Client: The target is a DUF5615 family PIN-like protein from Bacteria, possibly one domain of a longer chain. The binder is a nanobody.
Target sequence: MGEPIRFYFDHHVPAAVADGLRRRGIDVLTSTEAGRSRARDLDLVRLSRDEGRVIVTFDEDFLVLAGEVEDHAGIVYCPATKYGIGQLIHALFLVHGVLDVVDMRNHVEFL
Starting nanobody: QVQLQESGGGLVQAGGSLRLSCAASGSISGFFLTGWYRQAPGKEREFVAGIYIGGSILYADSVKGRFTISRDNDTVYLQMNSLKPEDTAVYYCAAIRFPDDDSDEPYEYWGQGTQVTVSS

Backbone model:
Amino acid sequence: MGEPIRFYFDHHVPAAVADGLRRRGIDVLTSTEAGRSRARDLDLVRLSRDEGRVIVTFDEDFLVLAGEVEDHAGIVYCPATKYGIGQLIHALFLVHGVLDVVDMRNHVEFL
Amino acid sequence: QVQLQESGGGLVQAGGSLRLSCAASGSISGFFLTGWYRQAPGKEREFVAGIYIGGSILYADSVKGRFTISRDNDTVYLQMNSLKPEDTAVYYCAAIRFPDDDSDEPYEYWGQGTQVTVSS
Repeated sequence: MGEPIRFYFDHHVPAAVADGLRRRGIDVLTSTEAGRSRARDLDLVRLSRDEGRVIVTFDEDFLVLAGEVEDHAGIVYCPATKYGIGQLIHALFLVHGVLDVVDMRNHVEFL
Repeated sequence: QVQLQESGGGLVQAGGSLRLSCAASGSISGFFLTGWYRQAPGKEREFVAGIYIGGSILYADSVKGRFTISRDNDTVYLQMNSLKPEDTAVYYCAAIRFPDDDSDEPYEYWGQGTQVTVSS
């Protein structure tokens, strides 16, 4: 098992999901906490790459950006409203448990 | 209440193949996750492969490219190719359902397990 995933939540992802993962020992940074609520999507992809964090987002624009950049640390995409808060926590906990940093490099995981 | 029954386990030579089946006693189409876990002697149970309610599939890194999960109605399959001795374990079918959108405590349904033994 390689290096564990650390998440970066785009500002649309509910804070309750971050709290649920943190209670389970998972490292999560939100764009609000990082002072990046108004950052452009491309800047977030580059910053998360540089910090080694996997982006969690409801915004399909990140899928387009993943195909345009030469390198990113990974993206977990979920359509908005597909999952409730508990389901999303469980899905991200499972991703964290079965995939690592290397698995996520330049990868998009669909929920 | 849903009951899960695994079949298809057995003894196989390294490099061989097995196909596991899991029959559900009721509908699992609305379940958040259906799939397979395994437990080797002296180890903790680990995730192998699963299908999310929306059809997306997740594999553990150790089985990617060798195992294929699929579902037909209320039966879940695991095709296991290029088997290795380290795949030796009891394989459990699992189905996970959330009672409502706000709960973070799922209901988990587990089969009794089927033994897979891969000899060198």
What does the site look like, and how does the starting design sit on it?

Consultant: The binding labels here are predictions with no measured affinity behind them, and the structures are computed too. Numbering simply runs along each chain, not by an antibody scheme.

The target's site centers on a helix from Ile85 to Val98, with Gln87, His90, Ala91 and Leu94 along it. Nearby are Arg23 and Arg24, the loop around Tyr83, and the chain's end at Phe110 and Leu111. It is mostly greasy, with a positive corner at the two arginines.

In the starting model, the binder's Phe32 (CDR1) covers Tyr83, Gln87, His90 and Ala91. Its Leu33 (CDR1), Tyr52 and Leu58 (both CDR2) and Phe47 (framework) gather around Leu94, while Ile53 (CDR2) meets Tyr83. In CDR3, Phe98 lies on Gly86, Gln87 and His90, and Asp104 forms a salt bridge with Arg24.

Client: First trial: Leu33 to Phe in CDR1 with Ile53 to Ser in CDR2. Does the pair tend to improve or spoil binding?

Consultant: It is predicted to spoil it, by a large margin, so the running best is still the starting design. Leu33 rested on the target's Leu94 and Ile53 on its Tyr83. With both changed, the model finds no placement it can trust. Serine offers Tyr83 little greasy surface, which may contribute, but the two mutations cannot be separated.

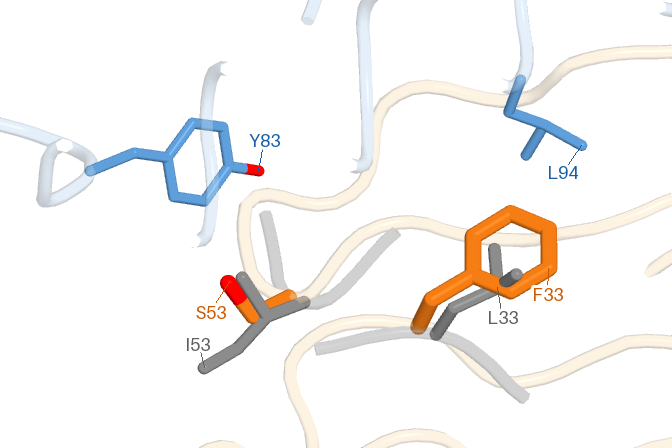
Leu33 to Phe and Ile53 to Ser near the target's Tyr83 and Leu94 (blue), with old side chains gray and new ones orange. Each close-up shows one of several predicted models, with close polar atoms joined by dashes; the discussion ignores those that don't recur across predictions.

Client: Next trial: Ser56 to Met, in CDR2. Does the binder attach better than before?

Consultant: No, it is predicted to attach far less well, and the running best is unchanged. Ser56 only grazes the target's Phe110 and Leu111. With methionine there, the modelled pose is no longer reliable. The longer side chain probably lacks room, and as a lone mutation it carries the whole effect.

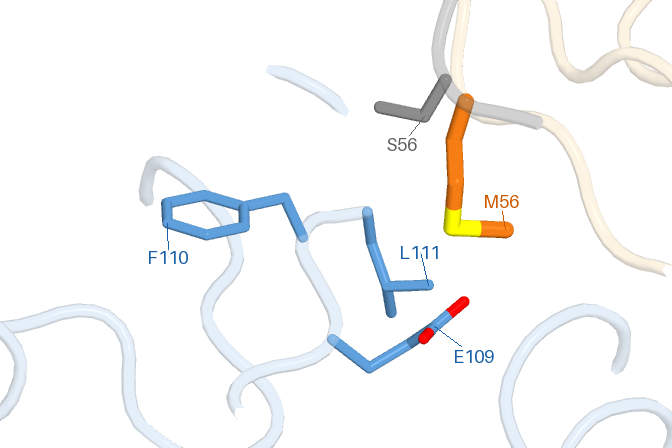
Ser56 to Met beside the target's Glu109, Phe110 and Leu111.

Client: The same position, now Ser56 to Gly. Does that damage binding?

Consultant: It doesn't; predicted binding improves greatly, and Gly56 joins the running best. The light touch on Phe110 and Leu111 remains, though the side chain is gone. Nearby, the binder's Gly54 gains a hydrogen bond from its backbone to the target's Tyr83. Perhaps the smaller residue lets this loop settle more favorably.

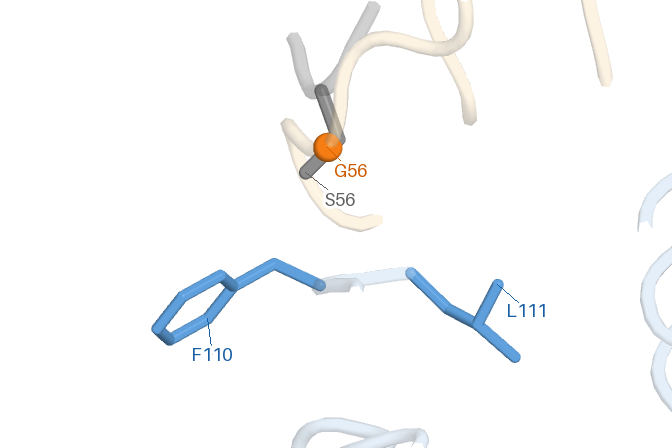
Ser56 to Gly beside the target's Phe110 and Leu111.

Client: Next trial, four mutations: Tyr52 to Leu and Ile57 to Leu in CDR2, Arg97 to Asp and Glu108 to Asp in CDR3. Weaker or stronger?

Consultant: Weaker, and by a lot, according to the prediction; none is kept. Tyr52 had lain against the target's Ala91, Leu94 and Leu111. Leu52 makes only slight contact with Tyr83, Leu94 and Leu111. Position 57 loses its faint touch on Phe110 but keeps the one on Glu109, while 97 and 108 have no steady contact before or after. Gly54's hydrogen bond to Tyr83 and Phe98's contact with Gly86 also vanish. Losing the aromatic ring at 52 is a plausible part of the cause, though not an isolated one.

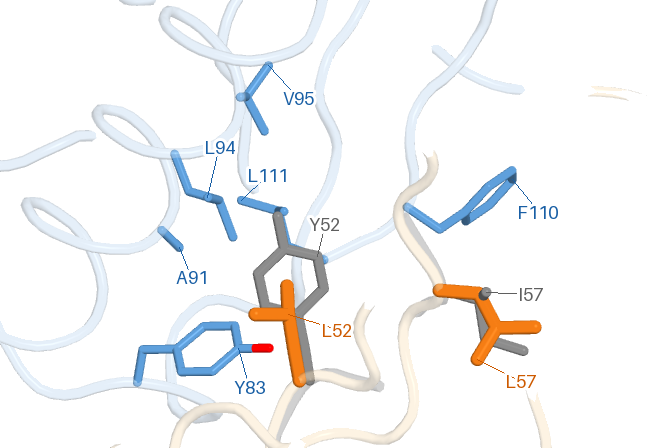
Tyr52 to Leu and Ile57 to Leu, with the target's Ala91, Leu94, Phe110 and Leu111 among the residues drawn.

Client: Pro106 to His, in CDR3. Is its effect on interface affinity enhancing, neutral or detrimental?

Consultant: Neutral, by prediction, so Pro106 stays in the running best. Proline and histidine both brush the target's His90 only lightly. The binder's Asp104 regains a salt bridge with Arg24, yet the prediction shows no overall benefit, and the contacts don't say why.

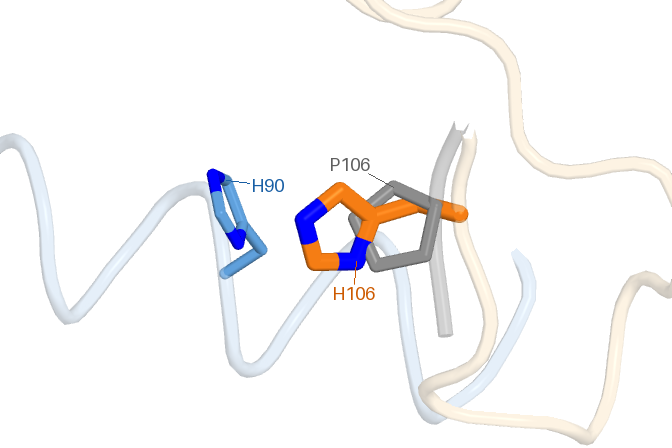
Pro106 to His next to the target's His90.

Client: Tyr59 to Leu in CDR2 with Ser103 to Asn in CDR3. Do they improve or spoil binding?

Consultant: They are predicted to spoil it badly, and the running best stands. Residue 59 touches the target's Val98 and Leu99 faintly in either form. Ser103 had a slight contact with Gly86, which Asn103 lacks. Gly54's backbone hydrogen bond moves from Tyr83 to Lys82. These shifts look too small to explain so large a drop.

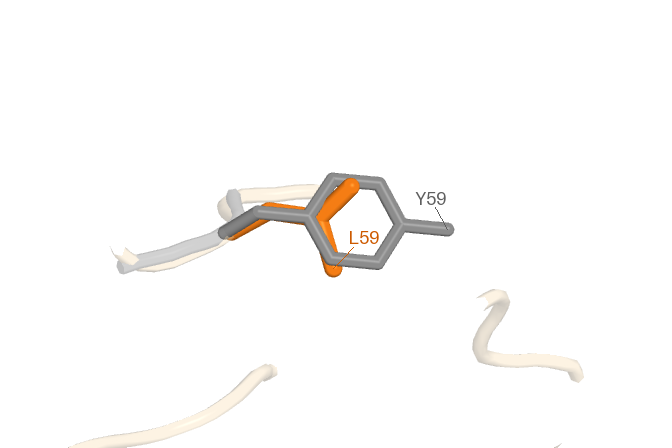
Tyr59 to Leu on the binder, with no target residue close enough to be drawn.

Client: Four more together: Gly54 to Trp and Gly55 to Met in CDR2, Phe98 to Thr and Asp102 to Phe in CDR3. Does the binder attach better with them?

Consultant: No, far less well in the prediction, and all four are dropped. Gly54 supplied the backbone hydrogen bond to the target's Tyr83, Gly55 grazed Leu111, and Phe98 covered Gly86, Gln87 and His90. Asp102 had no steady contact. The changed design has no dependable modelled pose. Large side chains in place of two glycines may crowd the loop, but Phe98 is lost at the same time, so the blame can't be assigned.

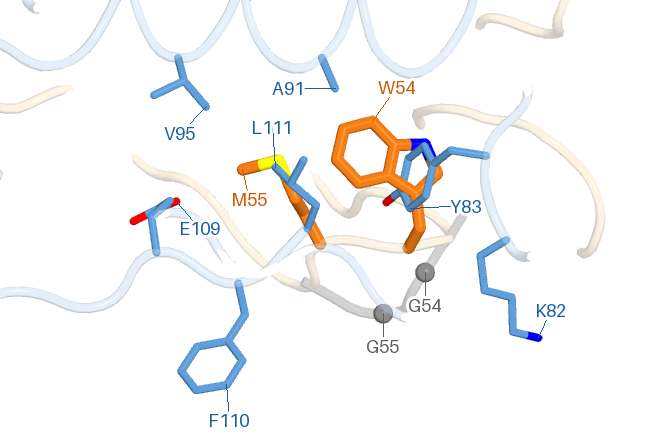
Gly54 to Trp, Gly55 to Met, Phe98 to Thr and Asp102 to Phe laid onto the earlier pose, near the target's Lys82, Tyr83, Phe110 and Leu111.

Client: Next trial: Leu33 to Ile in CDR1, Tyr52 to Glu and Leu58 to Phe in CDR2, Ser103 to Leu in CDR3. Does this set damage binding?

Consultant: It does; predicted binding suffers heavily, and the running best is untouched. Leu33, Tyr52 and Leu58 all met the target's Leu94, with Tyr52 also on Ala91 and Leu111, and Leu58 on Val98 and Leu99. Ser103 barely reached Gly86. No trustworthy placement survives. A charged glutamate suits such a greasy patch poorly, which is a likely factor among the four.

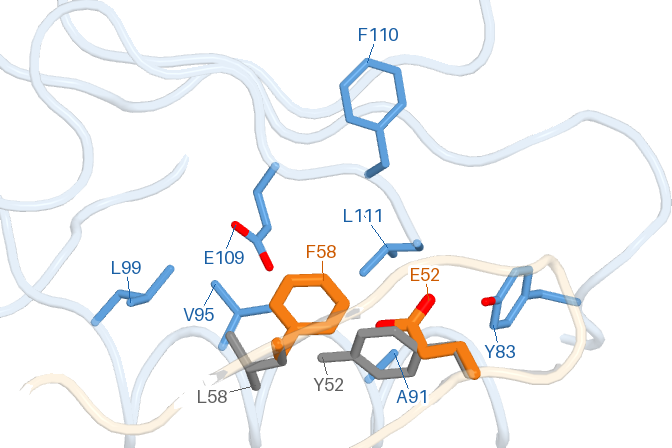
Tyr52 to Glu and Leu58 to Phe laid onto the earlier pose, near the target's Ala91, Val95, Leu99 and Leu111.

Client: Back to position 56 in CDR2: Gly56 to Leu. Weaker or stronger?

Consultant: Much weaker, as predicted, so Gly56 remains. The glycine skims the target's Phe110 and Leu111; with leucine the model can't place the binder convincingly. Size again seems the simplest reason, and this too is a lone mutation.

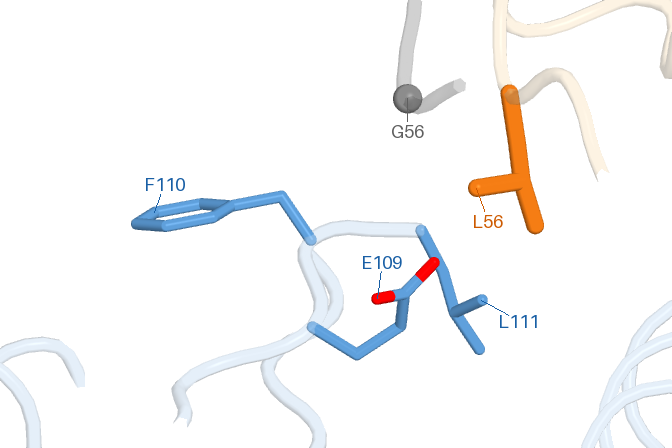
Gly56 to Leu beside the target's Glu109, Phe110 and Leu111.

Client: Four in CDR3: Phe98 to His, Asp101 to Lys, Ser103 to Asp and Asp104 to Glu. Enhancing, neutral or detrimental?

Consultant: Enhancing, by a clear predicted margin, and all four join the running best. His98 gives up Phe98's contact with the target's Gly86 but keeps Gln87 and His90, adding a hydrogen bond to His90. Asp101 only skimmed Gly84, Ile85 and Gly86; Lys101 rests on Gly84 and Gln87, and its backbone bonds to those of Gly86 and Gln87. Asp103, like Ser103, barely meets Gly86. Asp104 merely grazed His90, whereas Glu104 forms salt bridges with Arg23 and Arg24 and lies on Ile89.

Unchanged neighbors gain as well: Asp102's side chain bonds to the backbone of Ile85 and its backbone to that of Gly86, and Pro106 settles on His90. Glutamate's negative charge suits the two arginines, but the gain belongs to the set.

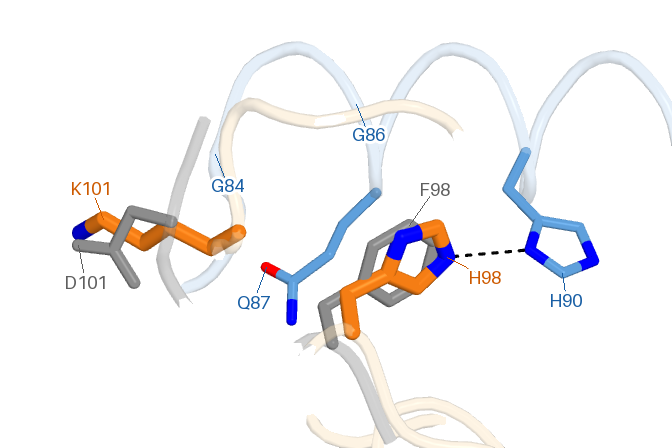
Phe98 to His and Asp101 to Lys near the target's Gly84, Gly86, Gln87 and His90.

Client: Next trial: Phe32 to Gln in CDR1, Leu58 to Ile in CDR2, His98 to Ser and Lys101 to Asn in CDR3. Improve or spoil?

Consultant: Spoil, strongly, in the prediction; nothing is carried forward. Phe32 covered the target's Tyr83, Gln87, His90 and Ala91, and Leu58 covered Leu94, Val98 and Leu99. His98 and Lys101 held the contacts just described. With all four replaced, the modelled pose can't be relied on. Trading Phe32's aromatic ring for a polar chain may hurt, but no single mutation is isolated.

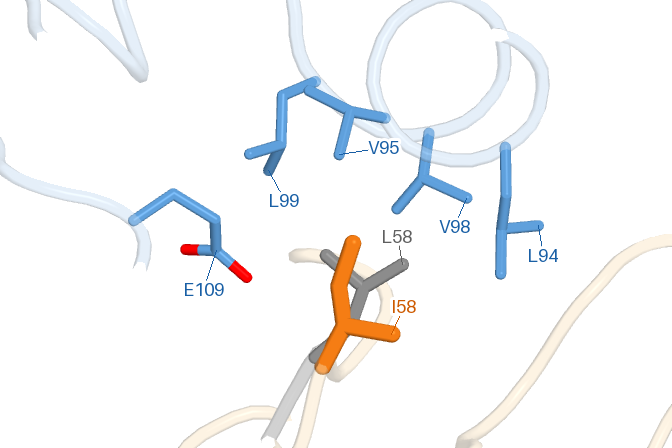
Leu58 to Ile near the target's Leu94, Val95, Val98 and Leu99.

Client: Tyr52 to Asn and Tyr59 to Phe, both in CDR2. Does the binder attach better than before?

Consultant: No, the prediction has it attaching far less well, and both tyrosines stay. Tyr52 lay on the target's Ala91, Leu94 and Leu111, while Tyr59 just touched Val98 and Leu99. The new version has no credible pose. Asparagine is small, polar and without a ring, so position 52 is the likelier culprit, though not a proven one.

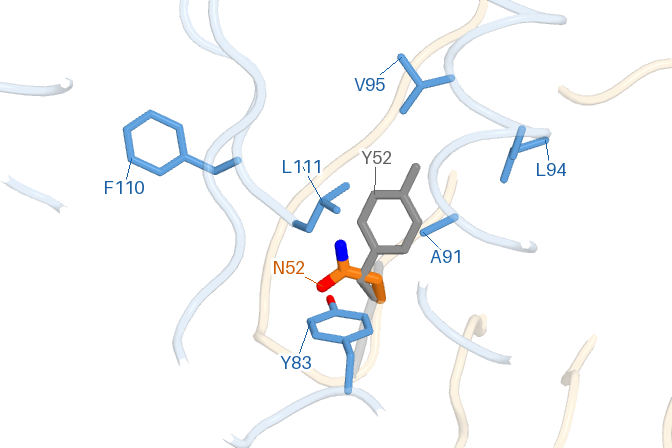
Tyr52 to Asn laid onto the earlier pose, near the target's Ala91, Leu94, Phe110 and Leu111.

Client: Ile53 to Trp with Ile57 to Asn, again in CDR2. Does that damage binding?

Consultant: It does, severely, by prediction, and the running best keeps both isoleucines. Ile53 sat against the target's Tyr83; Ile57 lightly touched Glu109 and Phe110. Neither contact can be read with confidence afterward. Tryptophan may be too bulky at 53, but the polar asparagine at 57 could matter as much.

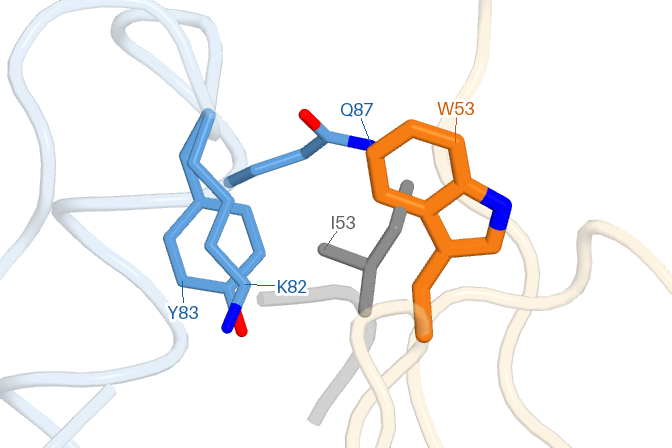
Ile53 to Trp near the target's Lys82, Tyr83 and Gln87.

Client: Tyr52 to Trp in CDR2 with Pro106 to Ser in CDR3. Weaker or stronger?

Consultant: Stronger, by a clear predicted step, and both enter the running best. Trp52 keeps Tyr52's contacts with the target's Ala91, Leu94 and Leu111. Ser106 touches His90 more lightly than Pro106 did, and the binder's Leu33 loses its contact with Leu94. Tryptophan's larger aromatic surface may outweigh those losses, but the two mutations were not tested apart.

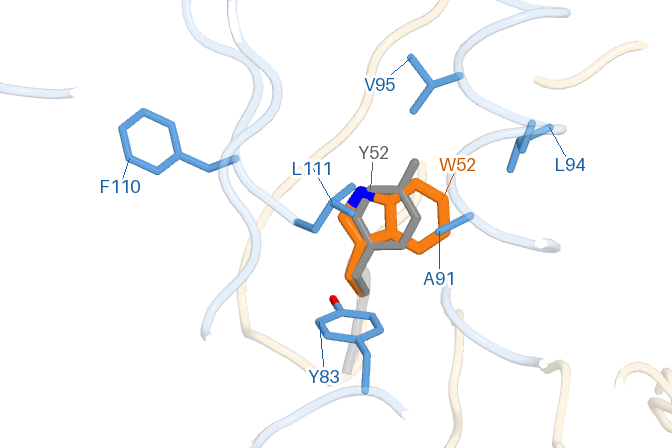
Tyr52 to Trp near the target's Tyr83, Ala91, Leu94 and Leu111.

Client: Next trial: Ile53 to Phe, Ile57 to Met and Leu58 to Tyr in CDR2, with Asp103 to Tyr in CDR3. How would you classify the effect?

Consultant: Detrimental, and heavily so in the prediction; the running best is unaltered. Ile53 had met the target's Tyr83, Ile57 had brushed Glu109 and Phe110, and Leu58 had covered Leu94, Val98 and Leu99. The binder's Asp103 had grazed Gly86 and Gln87. None of this persists in a pose worth trusting. Added bulk at several contact points is a possible reason, with no way to single one out.

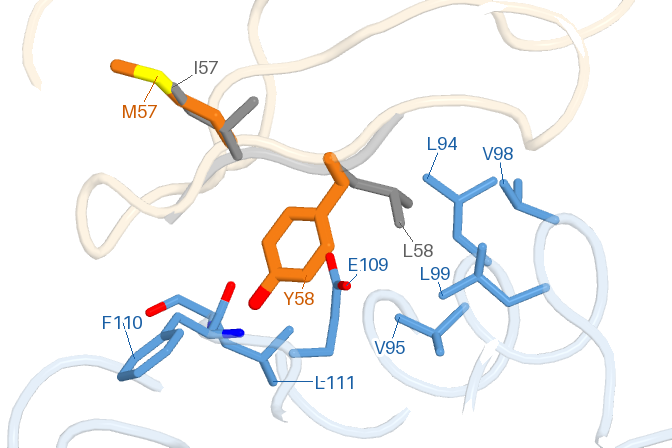
Leu58 to Tyr and Ile57 to Met laid onto the earlier pose, near the target's Leu94, Val98, Leu99 and Phe110.

Client: Asp102 to Ile and Ser106 to Gln, both in CDR3. Improve or spoil binding?

Consultant: Predicted to spoil it, by a wide margin, so Asp102 and Ser106 stay. Asp102 bonded through its side chain to the backbone of the target's Ile85, and through its own backbone to Gly86. Ile102 has no steady contact, and Gln106 loses the light touch on His90. Lys101 also loses Gly84 and its backbone bonds to Gly86 and Gln87. New contacts from Leu58 to Val95 and His98 to Gly86 don't make up for this. Isoleucine's side chain cannot hydrogen-bond, which probably matters here.

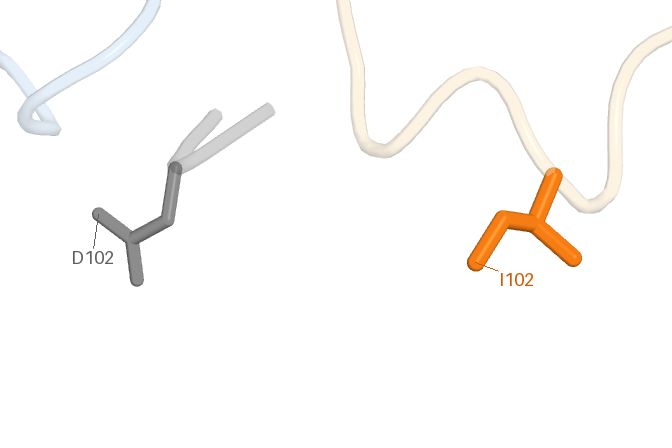
Asp102 to Ile, with the old binder laid onto the new pose and no target residue close enough to be drawn.

Client: Phe32 to Asn in CDR1 with Trp52 to Leu in CDR2. Does the binder attach better?

Consultant: No, far less well, the prediction says, and both aromatics remain. Phe32 spanned the target's Tyr83, Gln87, His90 and Ala91, and Trp52 lay on Ala91, Leu94 and Leu111. Without them the model has no firm placement. Two aromatic surfaces disappear at once, a reasonable explanation that still leaves their shares unknown.

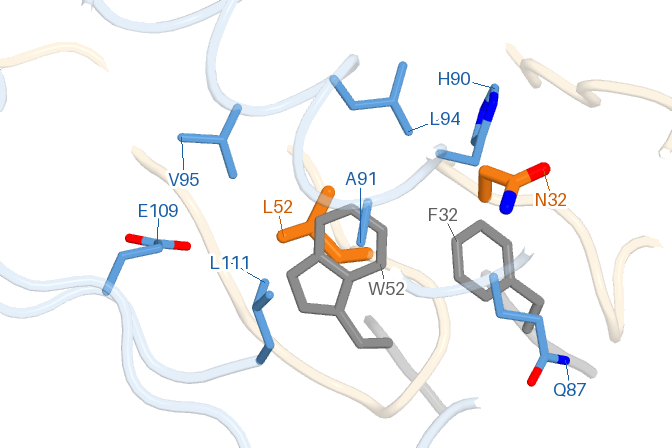
Trp52 to Leu and Phe32 to Asn, with the target's Gln87, His90, Ala91 and Leu94 among the residues drawn.

Client: Gly54 to Thr with Tyr59 to Trp, in CDR2. Does this pair damage binding?

Consultant: It doesn't; predicted binding is stable, and the running best keeps Gly54 and Tyr59. Thr54 swaps the backbone hydrogen bond to the target's Tyr83 for contacts with Lys82, Tyr83 and Leu111, plus a side-chain hydrogen bond to Leu111's backbone. Trp59 touches Val98 and Leu99 as faintly as Tyr59 did. The exchange at 54 may simply balance out.

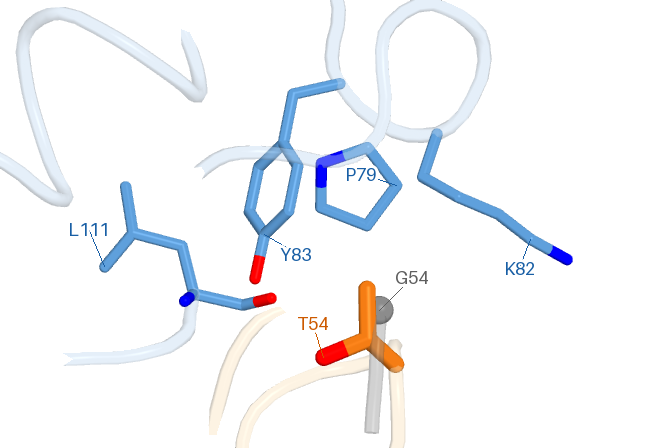
Gly54 to Thr near the target's Pro79, Lys82, Tyr83 and Leu111.

Client: Which design is best overall?

Consultant: The one carrying Trp52, Gly56, His98, Lys101, Asp103, Glu104 and Ser106, which is predicted to bind far better than the start.
Best design: QVQLQESGGGLVQAGGSLRLSCAASGSISGFFLTGWYRQAPGKEREFVAGIWIGGGILYADSVKGRFTISRDNDTVYLQMNSLKPEDTAVYYCAAIRHPDKDDEESYEYWGQGTQVTVSS

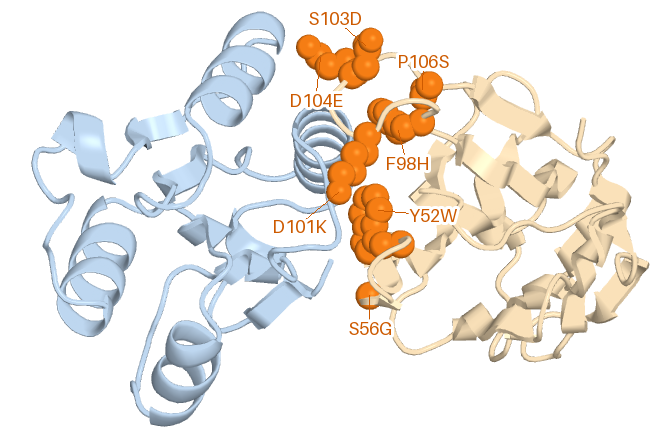
The whole complex, target pale blue and nanobody pale orange, with the side chains that differ from the start as orange spheres.

Client: So what does this target want from a binder?

Consultant: The predictions favor a broad aromatic at 52, over the target's Ala91, Leu94 and Leu111: tyrosine works, tryptophan came with a gain, and leucine, glutamate and asparagine all came with losses. They favor phenylalanine at 32, since both polar replacements sat in failing sets. Leucine at 58 and isoleucine at 53 are best kept, as every alternative arrived in a losing combination.

Position 56 gives the cleanest lesson: glycine beats serine, and methionine and leucine are each harmful alone. Position 54 accepts threonine, at least alongside Trp59; tryptophan there appeared only in a failing set.

In CDR3, the favored pattern is histidine at 98 facing His90, lysine at 101 along Gly84 and Gln87, aspartate at 102 reaching Ile85's backbone, and glutamate at 104 for Arg23 and Arg24. The gain came from a group, so each share is uncertain. Position 106 seems more forgiving, with histidine neutral in place of proline.

What to avoid is bulk at 56, and probably polar or charged side chains against the greasy helix. One question stays open: the binder's Asp61 lies close to the target's Asp103, a pairing of like charges that no trial changes.